# A helical minibinder for the RNA helicase CshA

The target is a protein from Agaricomycetes annotated as the ATP-dependent RNA helicase CshA, possibly a single domain of it. Its site comprises one face of a helix, neighbouring strands and proline-containing loops.

Target sequence: MLSTFYSWSIEHIKRVFEAKCESDCLQALDETFSQHLEFTFNGSPLTRGGLQKIVLAMLQSSGFRLNVDWLNAVEVPRDGSNRSGMLGGYYIIRNVRKPLPGSSRLALFERHKSVNVEIESESSDPTFDSRRIVKLAIVATDVPVPSSLHTPF

Starting binder, 65 residues: GYEKLLSELITALLFNDDLDSKSQSFLFKFLQNPGSDLDFVKKNKDEVKEVVKDVKEVEKEKAKQ

The predicted pose of the binder on its target:
């Protein structure tokens, strides 16, 4: 029996963003997102390749030490099989590092994300999980973390 | 190859807001590229180098502060 879309999304999104090297990230992207993904980021349509570039940039800047905290989700399965359906959720990506105006160093941020996804199975074979995200709409903003809360590694 | 230049272009995404408008427009074009990233870099080598140069100037200015 297939897991819920929430459990599936937690596992796969964490594997993408919490990857410890580029090859693991690329594999997780391949297992999570359809090759025919429809992707919107803050109202702008981008390609699947654009999603990959954003993810890799975030991972590289953090030294491959991002962390994903899911806060909630609502799921709507199309039927009882959990092979097709939708999910709306909210998660925070921690340890995001990006430049700030007037700073000589990368500063620490958290990316707050509201996502709407459609999940479909690539195969009708009931013996394995072929689920992929086929539509992704993200609304995201980066929130700075005060320096008193930065964690040394 | 072009792998190093591609890596530098991906890194440039972190500096987007600090770059001039030409570099920002080019980065948006890169994010919309439907094909191979390496082919994109090969086809747009001069523009990629200009973006990388812009990033290096931004890094120099930040280091002075």
């Amino acid at each position: 029996m297939l897991s819920t879309f929430y459990s599936w999304s937690i596992e796969h999104i964490k594997r993408v963003f919490e990857a410890k090297c580029e090859s693991d990230c690329l594999q997780a992207l391949d297992e999570t997102f359809s090759q025919h993904l429809e992707f919107t980021f803050n109202g702008s349509p981008l390609t699947r390749g654009g999603l990959q570039k954003i993810v890799l940039a975030m991972l590289q800047s953090s030294g491959f030490r991002l962390n994903v905290d899911w806060l909630n989700a609502v799921e709507v399965p199309r039927d009882g099989s959990n092979r097709s359906g939708m999910l709306g959720g909210y998660y925070i990506i921690r340890n995001v590092r990006k430049p700030l105006p007037g700073s000589s160093r990368l500063a620490l941020f958290e990316r707050h994300k509201s996502v709407n996804v459609e999940i479909e199975s690539e195969s009708s074979d009931p013996t394995f999980d072929s689920r992929r995200i086929v539509k992704l709409a993200i609304v995201a903003t980066d929130v700075p973390v005060p320096s008193s809360l930065h964690t040394p590694f | 190859g072009y792998e190093k230049l591609l890596s530098e272009l991906i890194t440039a995404l972190l500096f987007n807001d600090d770059l001039d408008s030409k570099s920002q427009s080019f980065l948006f074009k890169f994010l919309q590229n439907p094909g191979s990233d390496l082919d994109f870099v090969k086809k747009n080598k001069d523009e990629v180098k200009e973006v990388v140069k812009d990033v290096k100037e931004v890094e120099k200015e930040k280091a002075k502060q």

All structures and outcomes here are computed, and none has been tested experimentally. Each trial alters the working design, the best binder so far. Initially this is the starting binder, which has no reliable placement on the target.

## The target helix and its surroundings

Trial 1, F28V+D37I, ranks lower than the start and is dropped. It shrinks a side chain in binder helix 2 and removes a charge from helix 3. Neither design docks convincingly, so contacts cannot explain the difference.

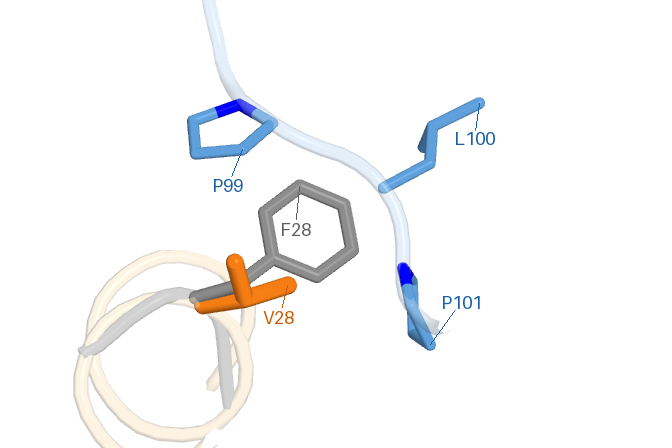
F28V, with the old side chain in gray overlaid on the new pose, the new one in orange, and target P99, L100 and P101 in blue. The close-ups each come from a single predicted structure, whose polar contacts are dashed; the description keeps to bonds found in a majority of the models.

Trial 2, L13I, is predicted to stabilize the complex and becomes the working design. The binder now takes a defined position, with I13 of helix 1 against target K53 and A57. Isoleucine branches closer to the backbone than leucine, which may fit better beside the small alanine and the lysine's hydrocarbon stem.

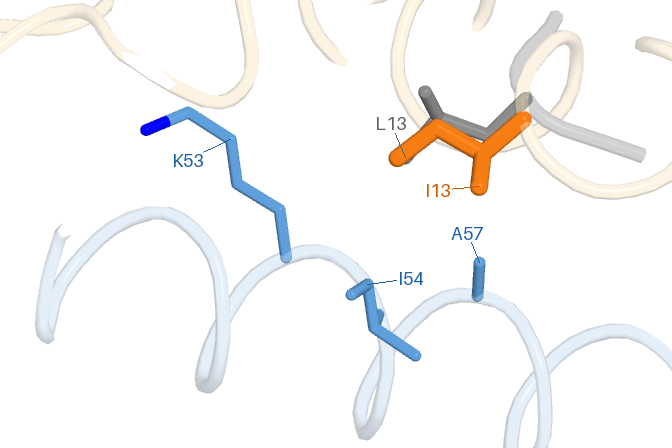
L13I beside target K53, I54 and A57.

In trial 3, L31H makes predicted binding much weaker and is rejected. L31, in binder helix 2, rests against target G50 and K53 while its backbone hydrogen-bonds to target T47. With histidine, reliable docking is lost, perhaps because a polar ring poorly covers the surface that glycine leaves exposed.

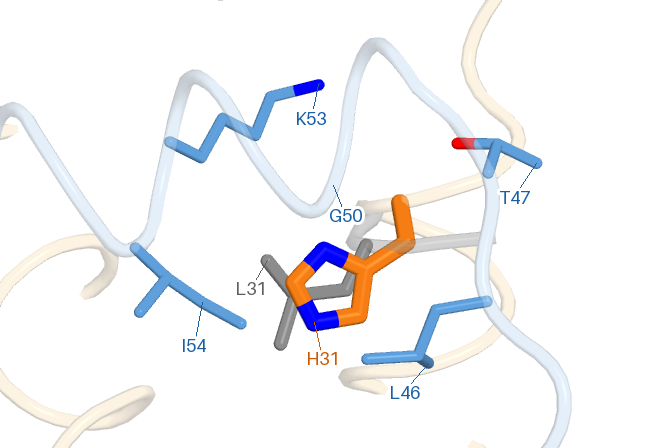
L31H among target L46, T47, G50, K53 and I54.

Trial 4, I13K+K62Y, brings a large predicted loss and is discarded. Beforehand, binder I13 meets the target helix, while K62 in binder helix 3 contacts target P99 and hydrogen-bonds to the L100 backbone. The variant has no dependable placement. A positive charge near target K53 is a plausible cause, but the tyrosine may contribute.

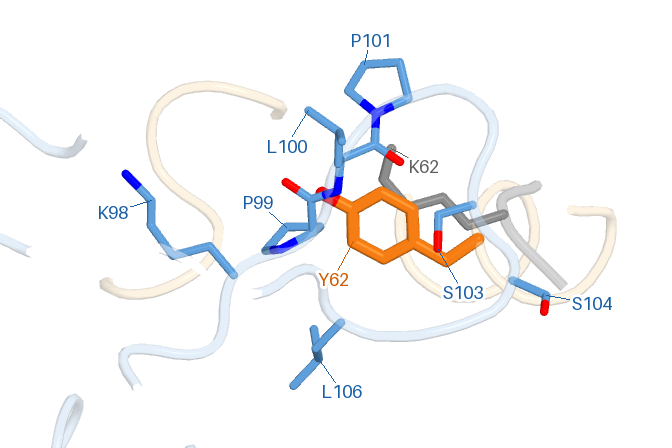
K62Y overlaid on the earlier pose, near target P99, L100 and P101.

## The loops flanking the target helix

With Q32H in trial 5, the modelled interface deteriorates, so glutamine stays. Q32, in binder helix 2, hydrogen-bonds to the backbone of target P45, whereas the histidine variant cannot be placed with confidence. A rigid ring may be hard to accommodate against this loop.

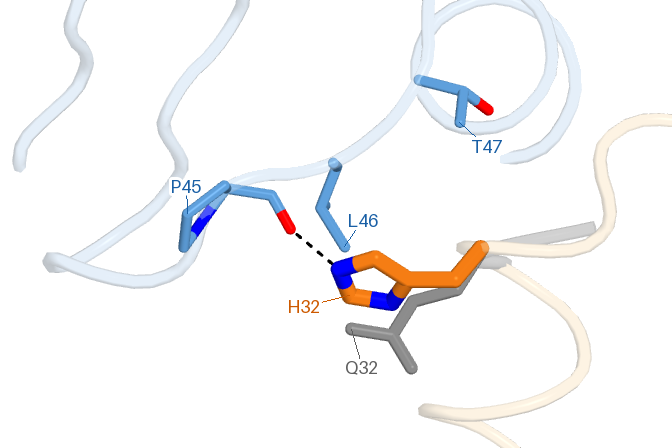
Q32H beside target P45, L46 and T47.

Trial 6, Q32S, leaves the ranking about unchanged and is not adopted. Serine gives up the hydrogen bond and only grazes target P45, L46 and T47. That bond therefore seems dispensable, and its loss alone is unlikely to explain the histidine result.

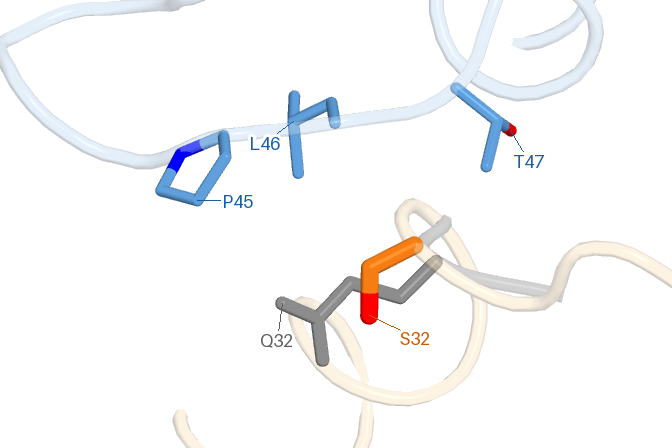
Q32S with target loop residues P45, L46 and T47.

A63L, in trial 7, also ranks about level and is not retained. Alanine at this position in binder helix 3 makes no persistent contact, while leucine reaches target P101. Elsewhere, binder I13 meets target I54, binder E59 meets target P101, and the binder's L14 backbone hydrogen-bonds to target K98. Added contacts evidently need not yield a predicted gain.

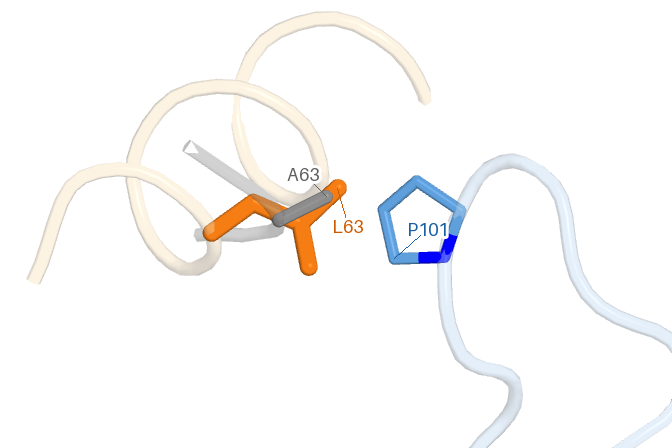
A63L near target P101, with the old binder overlaid on the new pose.

## The central face and adjoining strands

Trial 8, I13W+F30A, is predicted to destabilize the complex greatly and is set aside. Binder I13 and F30, the latter in helix 2, both lie against target K53, and the variant loses its defined position. Tryptophan may crowd the target helix while alanine leaves a gap, but the effects cannot be separated.

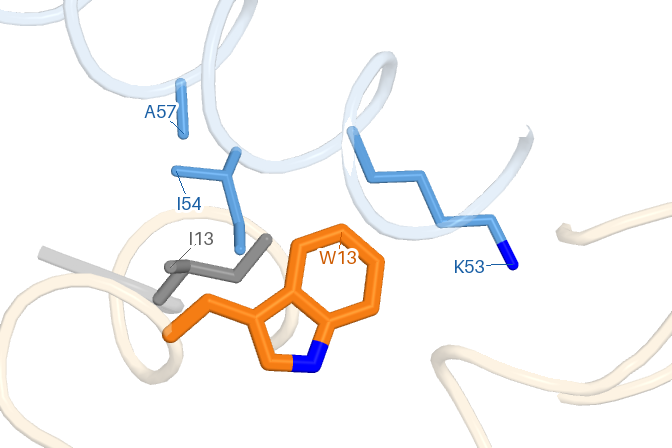
I13W facing target K53, I54 and A57.

In trial 9, L31T ranks far lower, so leucine remains. Its contacts with target T47, G50 and K53 give way to an uncertain placement. Threonine and histidine differ in shape but are both polar, suggesting that this spot favors a substantial nonpolar side chain.

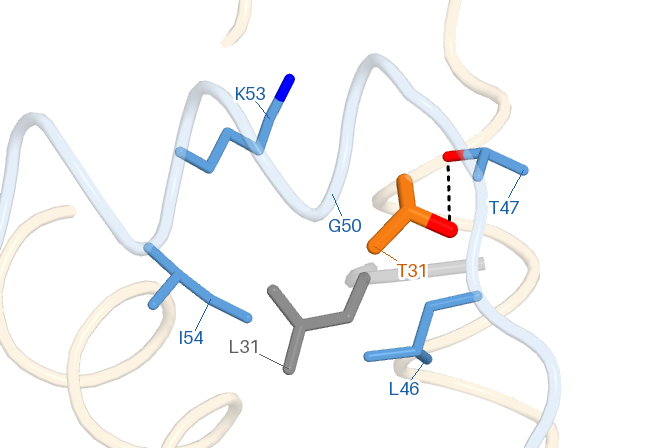
L31T among target L46, T47, G50, K53 and I54.

Predicted binding hardly changes with D17E in trial 10, and the working design stands. D17, in binder helix 1, has no lasting target contact. The longer glutamate approaches target D142, where like charges may cancel any benefit of the added reach.

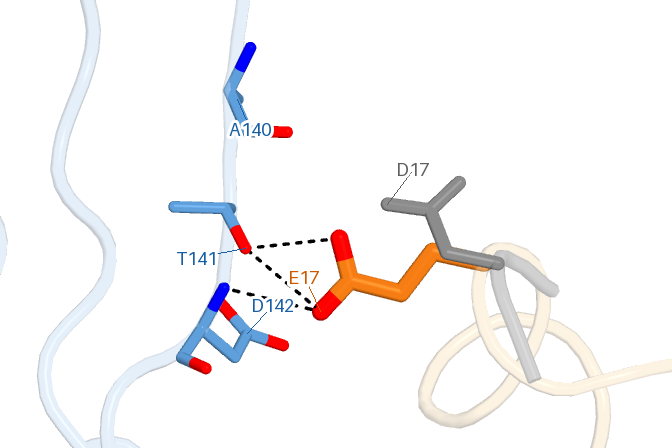
D17E near target A140, T141 and D142, with the old binder overlaid on the new pose.

Trial 11, I13D, produces a large predicted loss and is rejected. Isoleucine's packing against target K53 and A57 is replaced by no reliable arrangement. Although aspartate might seem a partner for that lysine, the position appears to depend on nonpolar fit.

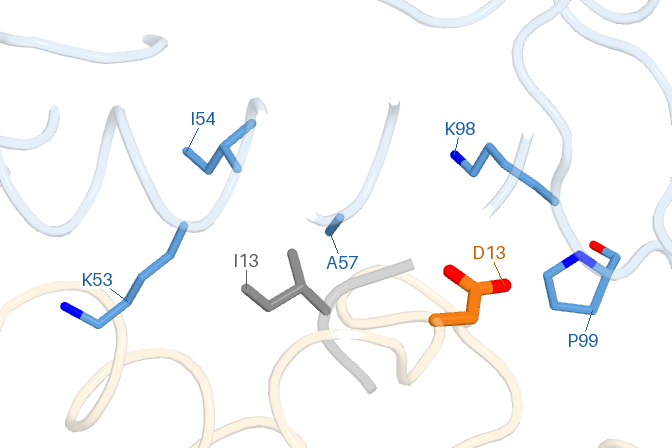
I13D overlaid on the earlier pose, beside target K53, I54 and A57.

With D17Q in trial 12, predicted binding is much stronger, and the variant becomes the working design. Where aspartate had no steady partner, glutamine lies against target T141 and hydrogen-bonds to it and to the backbones of A140 and D142. The binder shifts, bringing its I13 against target I54 and its L14 against target K98, which also bonds to the L14 backbone. Glutamine offers glutamate's reach without the charge and can donate hydrogen bonds, which probably suits this strand.

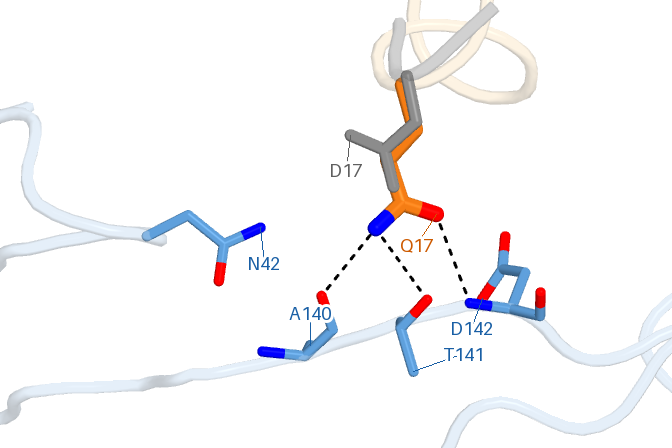
D17Q near target A140, T141 and D142, with the old binder overlaid on the new pose.

In trial 13, L14S+F30V, the modelled interface deteriorates sharply, and neither substitution is kept. L14 of binder helix 1 had contacted target A57, M58, S61 and K98, while binder F30 covered target K53. The variant no longer docks reliably. Lost hydrophobic bulk is a likely reason, though each position's share is unknown.

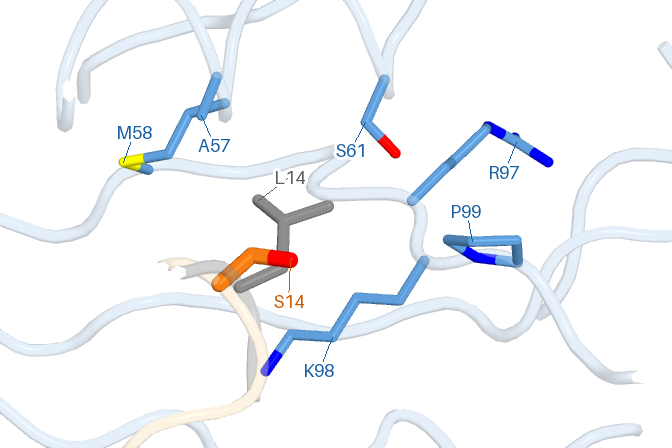
L14S overlaid on the earlier pose, among target A57, M58, S61 and K98.

## The rim of the site

Trial 14, T11Y+N16Q, ranks lower and is dropped. In binder helix 1, tyrosine settles against target P99, which threonine only brushed. Binder position 16 stays marginal, skimming target F41 and N42 instead of F41 and R111. These contacts do not explain the predicted loss.

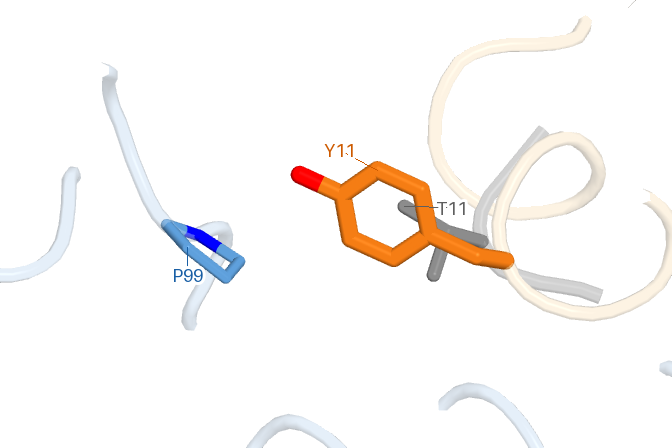
T11Y beside target P99.

Trial 15, Q32N+E59A, gives a predicted gain, and both substitutions carry forward. Binder Q32 had bonded to the target's P45 backbone and touched L46; the shorter asparagine lies against target L46 and T47 and bonds to the T47 backbone. In binder helix 3, A59 meets target L100 as well as P101, which glutamate already touched. Closer fit at either loop could be responsible.

Contacts also change elsewhere. The binder's N33 backbone bonds to target K53, and binder K56 reaches target P101. Binder L14 leaves target S61, and binder L31 loses its bond to target T47 and its packing against G50.

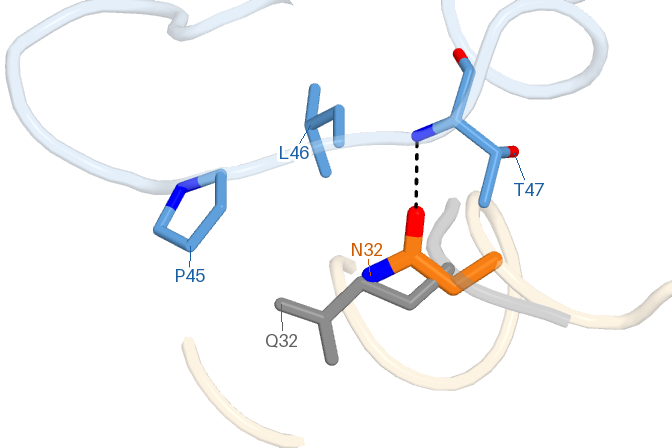
Q32N beside target P45, L46 and T47.

The modelled interface improves with K62I in trial 16, and the substitution joins the working design. The lysine in binder helix 3 had only glancing contact with target L100. Isoleucine nestles against target L100 and F109, probably a better match for this hydrophobic patch. The predicted gain comes despite binder Q17 losing its bond to the target's A140 backbone.

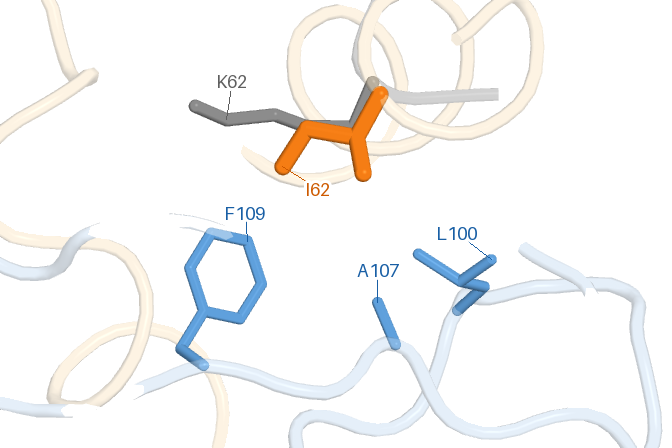
K62I near target L100, A107 and F109.

## The whole interface

The best design carries L13I+D17Q+Q32N+E59A+K62I. It ranks far higher than the start and has a confidently predicted interface.

Final binder: GYEKLLSELITAILFNQDLDSKSQSFLFKFLNNPGSDLDFVKKNKDEVKEVVKDVKEVAKEIAKQ

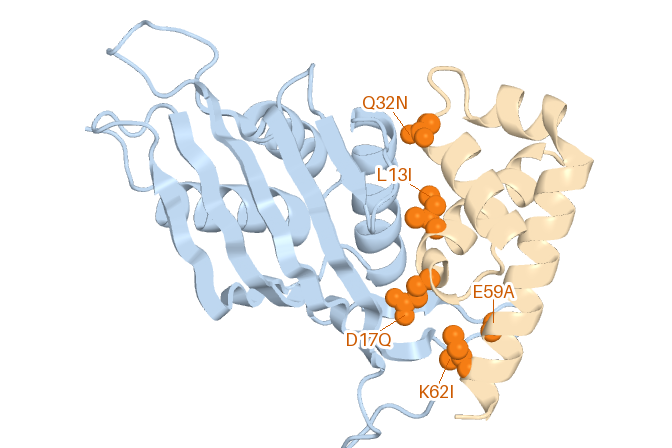
The final complex, with the target pale blue, the binder pale orange and side chains that differ from the start as orange spheres.

The predictions favor a nonpolar centre, with binder I10, I13, L14, F30 and L31 covering the target helix. Isoleucine at 13 and leucine at 31 have the most direct support. Binder D37 adds a salt bridge to target K53.

Around this centre, they favor neutral polar side chains facing target backbone: glutamine at binder position 17 for the strand around target T141, and a compact residue such as asparagine at 32 for the P45 to T47 loop. Binder helix 3 suits nonpolar residues, with A59 and I62 covering target L100, P101 and F109. Binder N32 and A59 are supported only as a pair.

The predictions argue against charge at binder position 13, an acid at 17, polar residues at 31 and histidine at 32. Paired substitutions suggest, less certainly, avoiding a bulky ring at 13 and smaller side chains at 14 and 30.